# Designing a minibinder for a Mesotoga DUF2188 protein

The target is a DUF2188 domain-containing protein from an unclassified Mesotoga.

Target sequence: MDHHEELRKIPSISEEIIENIYHVRPHEGSWIVDHESEERIIHRFDEKDDTITAASELAGSSPEGKLVIHDSKGNVDRDETVRIR

Starting binder: SSERERRRRELLAELEAKDPELARALIRALKKITKDPAVHARHFEEFGLSPEKARELGEILAAQ

Computed backbone of the complex, before any changes:
Amino acid sequence: MDHHEELRKIPSISEEIIENIYHVRPHEGSWIVDHESEERIIHRFDEKDDTITAASELAGSSPEGKLVIHDSKGNVDRDETVRIR
Amino acid sequence: SSERERRRRELLAELEAKDPELARALIRALKKITKDPAVHARHFEEFGLSPEKARELGEILAAQ
């Protein structure tokens, strides 16, 4: 039920946004997926591209999933909106 | 065989027990990443299965 962009145009309904933001970041020599609102590692892979694949599957399982990809220093490199496929 | 199918369903049910959507997304990702059952098993163990169950599920799903 996430018509995020359309709900933001209707002020009386826009007060609650479903945040499905997943981060891909370096962690102890590997790469991890974690959720923005949780303090736990969801998945860990040796390669960044595999980690992005895993995070994309998680973000794509919701209507308005977002992916924040960090560089090897931990800084945000880019973000993407992942749409339902 | 019917026994193998039953075991697969049991292991999947256990993997999915706390968060079925998260577990299913992991399986989809692993299928895209590799067919190596040892890699699948490592991730299932980290997800919460015992080492023996994770190895069993990894072998079953990676062969598909």

Every structure and every change in binding described here comes from computation, not from experiment.

## Helix 3 and the target's strand

Q: What do H40R, F47M and G58A do to the starting binder?

A: Computed binding goes down. Of the binder residues replaced, only Phe47 has a steady contact, resting against the target's His43. Losing that aromatic ring may matter, but the variant cannot be placed reliably on the target, and the three effects cannot be separated.

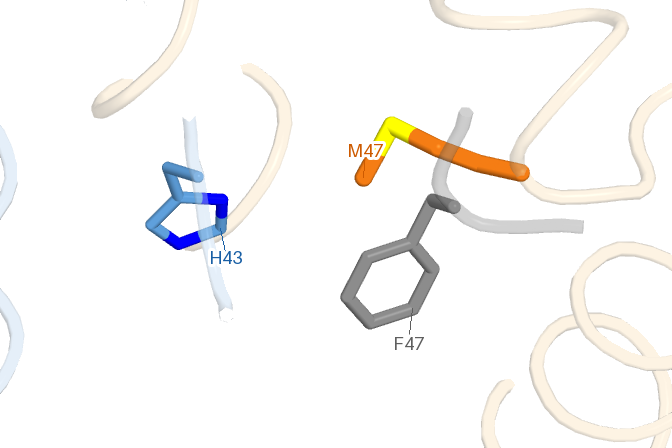
F47M near the target's His43, overlaid on the earlier pose, with the old side chain gray, the new one orange and target residues blue. Throughout, dashed lines are the polar contacts of just the one model drawn; the description keeps to bonds found in a majority of the models.

Q: How does E46Q fare alone?

A: Predicted affinity falls. The binder's Glu46, on helix 3, has no lasting contact to lose, and the position of the glutamine variant is uncertain, so the contacts offer no explanation.

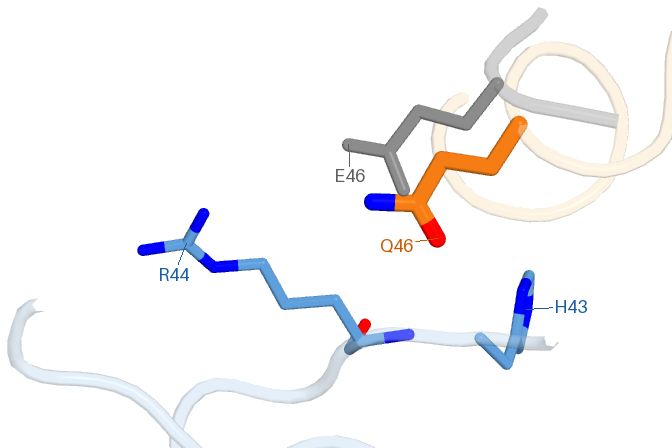
E46Q with the target's His43 and Arg44.

Q: And E46K, which reverses the charge?

A: This too is predicted to weaken binding. A lysine might be repelled by the target's nearby Arg44, but that would not account for neutral glutamine, and no dependable model of the complex emerges. The starting design remains the incumbent.

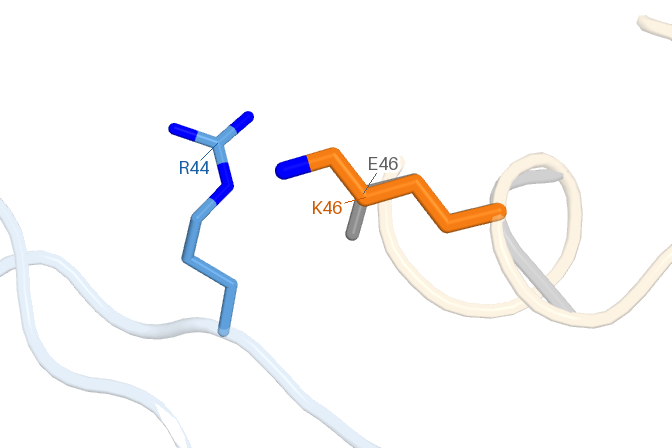
E46K near the target's Arg44, overlaid on the earlier pose.

## Helix 2 and the hydrophobic patch

Q: What happens with L22V?

A: Predicted affinity rises sharply. The binder's Leu22, on helix 2, sits against the target's Ile42 and Leu58, and valine keeps the same partners. The gain may therefore come from fit: a shorter hydrophobic side chain could let the helix settle more comfortably against this patch. The Val22 design becomes the incumbent.

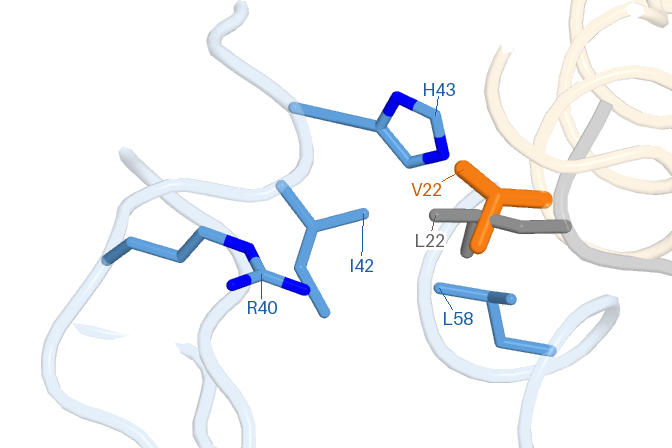
L22V with the target's Arg40, Ile42, His43 and Leu58.

Q: What about E21K, V22L and L30K together?

A: Computed binding drops steeply, and Val22 stays. In the incumbent, Glu21 only grazes the target's Leu58 and Ser61, while Leu30 leans on its Phe45. The variant has no clear placement, but it undoes the valine gain and puts a charge beside an aromatic ring, either of which could be costly.

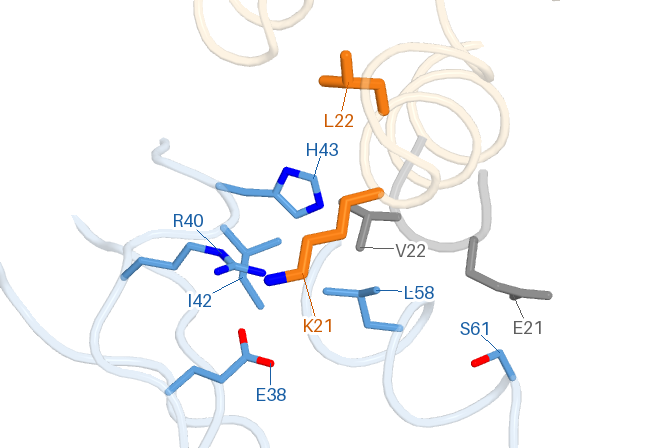
V22L and E21K, overlaid on the earlier pose, near target residues including Ile42, Leu58 and Ser61.

## The edge of the interface and beyond

Q: How does the incumbent respond to K18Q, H40L and E46Q?

A: The combination is predicted to strengthen binding, and all three substitutions carry forward. Binder positions 18 and 40 make no steady contact before or after. Glu46 only brushed the target's Arg44, whereas Gln46 lies against its His43 and Arg44, hydrogen bonding to the histidine and to the arginine's backbone. An amide suits such a site because it can both donate and accept hydrogen bonds.

Elsewhere, the binder's Asp19 gains a salt bridge to the target's Arg40, the binder's His43 now touches and hydrogen bonds to the target's own His43, and Leu30 loses contact with the target's Phe45. E46Q alone lowered computed binding in the starting design, so any benefit seems to depend on context, and no single substitution can take the credit.

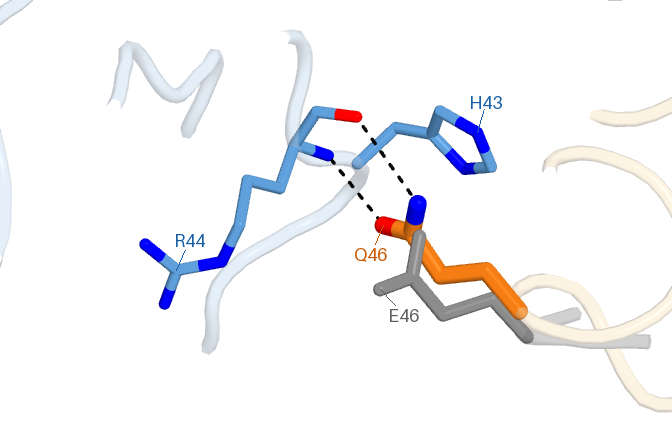
E46Q with the target's His43 and Arg44.

Q: Does G58A matter by itself?

A: Predicted affinity is about unchanged. This binder position is on helix 4, where neither glycine nor alanine reaches the target. The incumbent keeps Gly58.

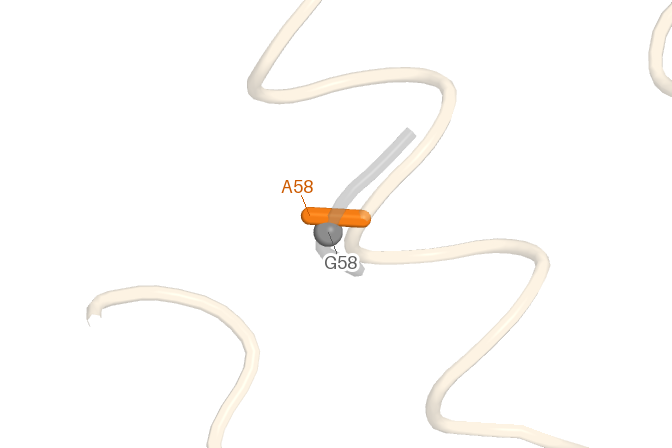
G58A, with no target residue close enough to show.

## The middle of helix 2

Q: What follows from A25K, R28Q and I33K?

A: Computed binding goes down a long way. In the incumbent, Ala25 fits against the target's Glu57 and Leu58, Arg28 forms a salt bridge with Glu57 and a hydrogen bond to its backbone, and Ile33 rests on the target's Phe45, Asp50 and Thr53. No reliable arrangement is found for the variant. Plausibly the lysines disrupt close nonpolar contacts, while glutamine gives up the charge pairing.

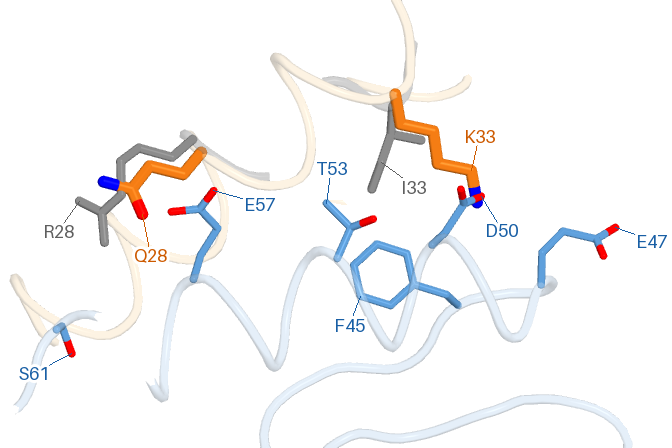
I33K and R28Q, overlaid on the earlier pose, near target residues including Phe45, Asp50, Thr53 and Glu57.

Q: What if the substitutions are R28K, A29R and K32F?

A: They are predicted to weaken binding greatly. The binder's Ala29 sits close against the target's Thr53 and Ala54, probably leaving little room for arginine. Its Lys32 touches Thr53 and forms a salt bridge with Glu57, which phenylalanine cannot do. Lys28 retains the charge but lacks arginine's broad hydrogen bonding group. With the variant's position unresolved, these remain possible causes.

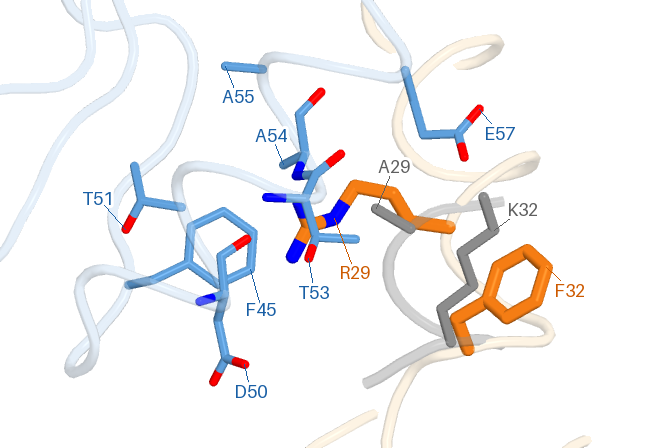
A29R and K32F, overlaid on the earlier pose, near target residues including Thr53, Ala54 and Glu57.

Q: How does L26F turn out?

A: Predicted affinity falls sharply. Like the leucine before it, the binder's Phe26 contacts the target's His43. However, Asp19 loses its salt bridge to the target's Arg40, and Arg28 loses its hydrogen bond to the target's Glu57 backbone, although Ala29 now touches Glu57. This suggests that the bulkier ring shifts the binder at the expense of contacts further away. Leu26 stays.

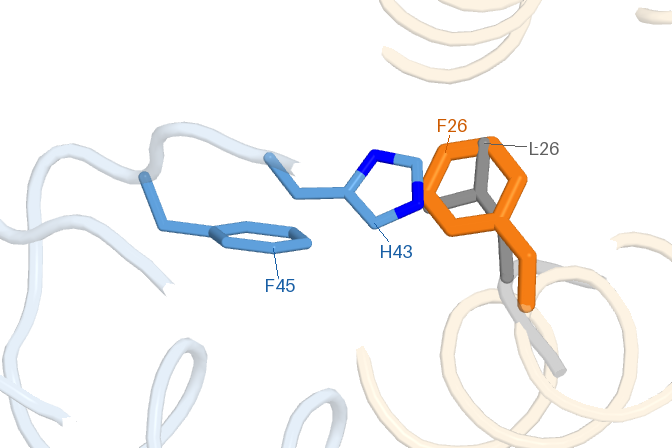
L26F with the target's His43 and Phe45.

## Across helices 2, 3 and 4

Q: What is the effect of H43F, Q46S and F47M?

A: There is a large fall in computed binding. The binder's His43 lies against the target's His43 and Phe45, hydrogen bonding to the former. A phenylalanine side chain cannot make that bond, and serine may be too short to replace Gln46. Phe47 only skims the target's His43 by now, so the polar losses seem the likelier cause, though the variant's placement is uncertain.

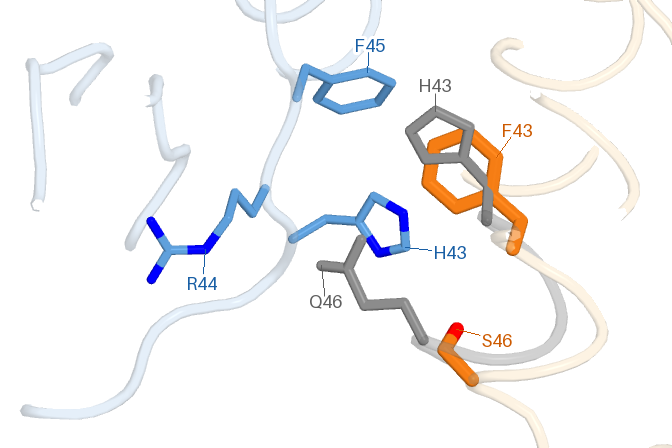
H43F and Q46S, overlaid on the earlier pose, near the target's His43, Arg44 and Phe45.

Q: And H43F combined with R28K and I33A?

A: Again, predicted affinity is far below the incumbent's, with no trustworthy model of the complex. Besides altering the binder's contacts with the target's His43 and Glu57, this step removes most of Ile33, which may leave a gap beside the target's Phe45.

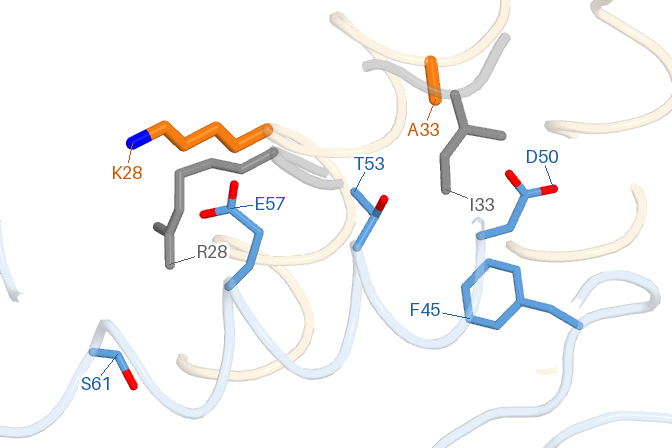
R28K and I33A, overlaid on the earlier pose, near target residues including Phe45, Thr53 and Glu57.

Q: Where do V22R, I33V and H43S lead?

A: Computed binding goes down heavily. The binder's Arg22 would bring a long, charged side chain to the target's hydrophobic Ile42 and Leu58, while Val33 and Ser43 would offer less surface to its Phe45. The variant cannot be positioned with confidence, and the step does not show whether the mild I33V is tolerated alone.

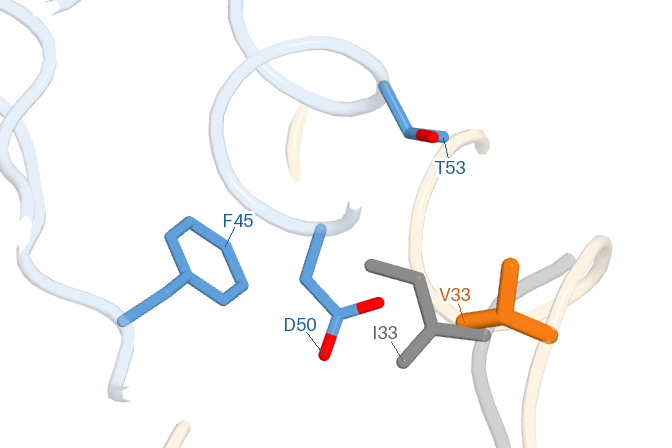
I33V, overlaid on the earlier pose, near the target's Phe45, Asp50 and Thr53.

Q: What does K53E do?

A: Computed binding holds about level. Neither side chain at this position on the binder's helix 4 engages the target, which may be why reversing the charge matters so little. The incumbent keeps Lys53.

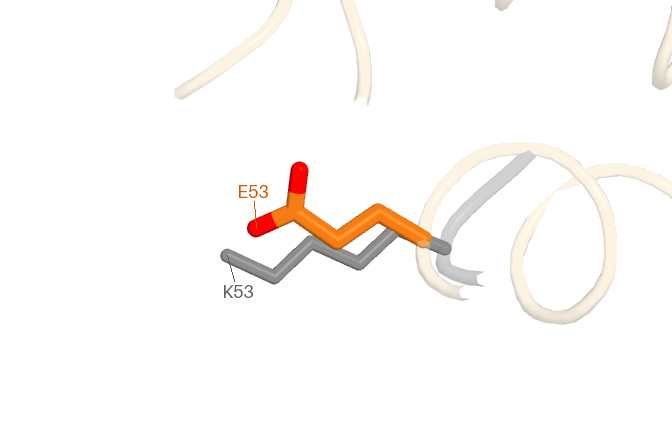
K53E, with no target residue close enough to show.

Q: How do A25G, K35D and Q46P compare with the incumbent?

A: Predicted affinity is much lower. Glycine removes the binder's methyl group facing the target's Glu57 and Leu58, and proline removes the Gln46 amide. Both also tend to destabilize helices. The binder's Lys35 is a loop residue without a steady contact. The variant's position is unclear, so the blame cannot be divided.

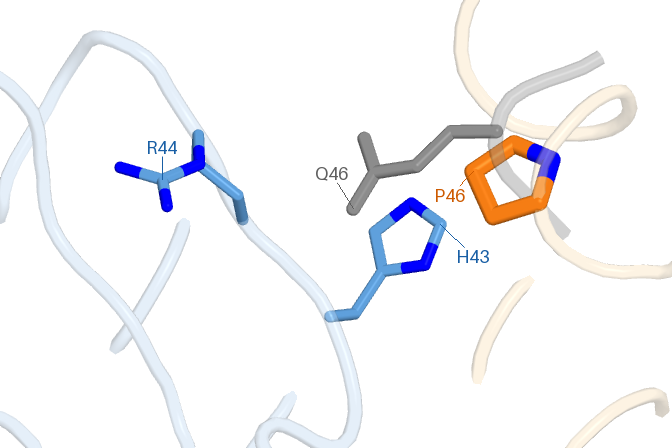
Q46P, overlaid on the earlier pose, near the target's His43 and Arg44.

Q: What comes of E21D, A25V and H43T?

A: They are predicted to weaken binding severely. The incumbent's Glu21 touches and hydrogen bonds to the target's Ser61, which the shorter aspartate may not reach. Valine could crowd the space that Ala25 fills, and threonine lacks the ring of the binder's His43. No firm model is available to check these ideas.

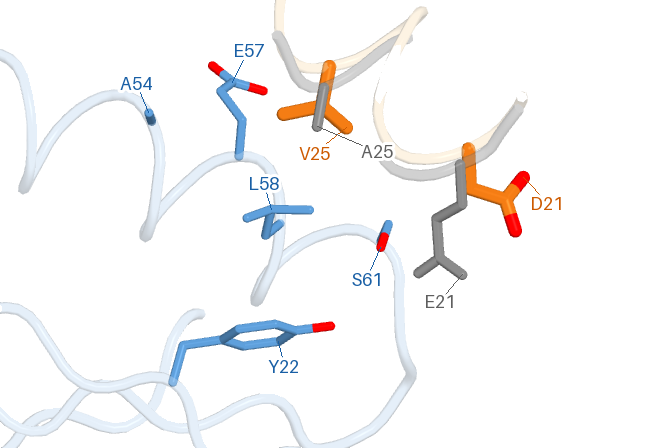
A25V and E21D, overlaid on the earlier pose, near target residues including Glu57, Leu58 and Ser61.

Q: What about E45R, K53E and G58A?

A: Computed binding falls steeply, and the variant has no dependable placement. None of these binder positions contacts the target steadily, so the contacts do not explain it. K53E and G58A each made little difference alone, which points to E45R, on helix 3, or to the combination.

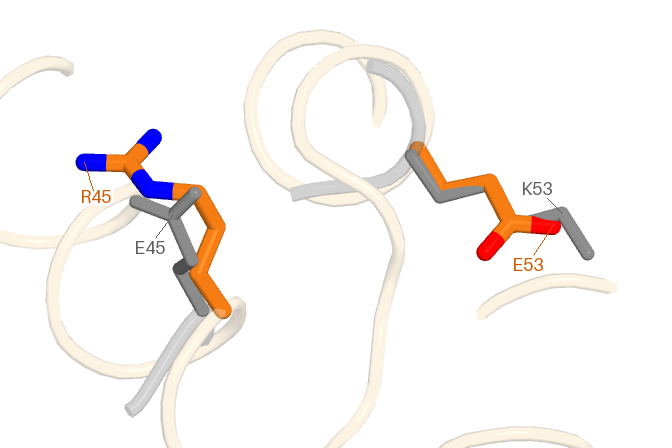
E45R and K53E, overlaid on the earlier pose, with no target residue close enough to show.

## The whole interface

The best design carries K18Q, L22V, H40L and E46Q. Its predicted affinity is far above that of the starting binder, and its interface is modelled with confidence.

Final binder: SSERERRRRELLAELEAQDPEVARALIRALKKITKDPAVLARHFEQFGLSPEKARELGEILAAQ

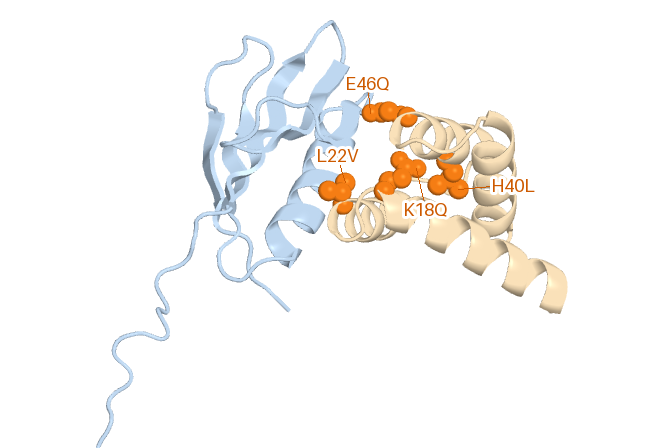
The final complex, with the target pale blue, the binder pale orange and the side chains that differ from the start as orange spheres.

The predictions favor a closely fitting, nonpolar face on the binder's helix 2. Valine at position 22 suits the target's Ile42 and Leu58, and leucine at 26 suits its His43 better than phenylalanine does. These two preferences have the clearest support. The favored design also keeps small alanines at 25 and 29 against the target's helix, and Ile33 against its Phe45, though these were only changed alongside other residues.

Around this core, the models favor complementary polar groups. The binder's Arg28 and Lys32 pair with the target's Glu57, Asp19 with its Arg40, and Arg42 with its Asp46, while Glu21 hydrogen bonds to its Ser61. On helix 3, His43 and, in this context, Gln46 supply hydrogen bonds to the target's strand at His43 and Arg44.

The predictions argue against extra bulk or charge in the core, against stripping away these polar partners, and against glycine or proline in the contacting helices. Single substitutions at binder positions 53 and 58 make little predicted difference, but lacking a contact does not guarantee that a position is free to change.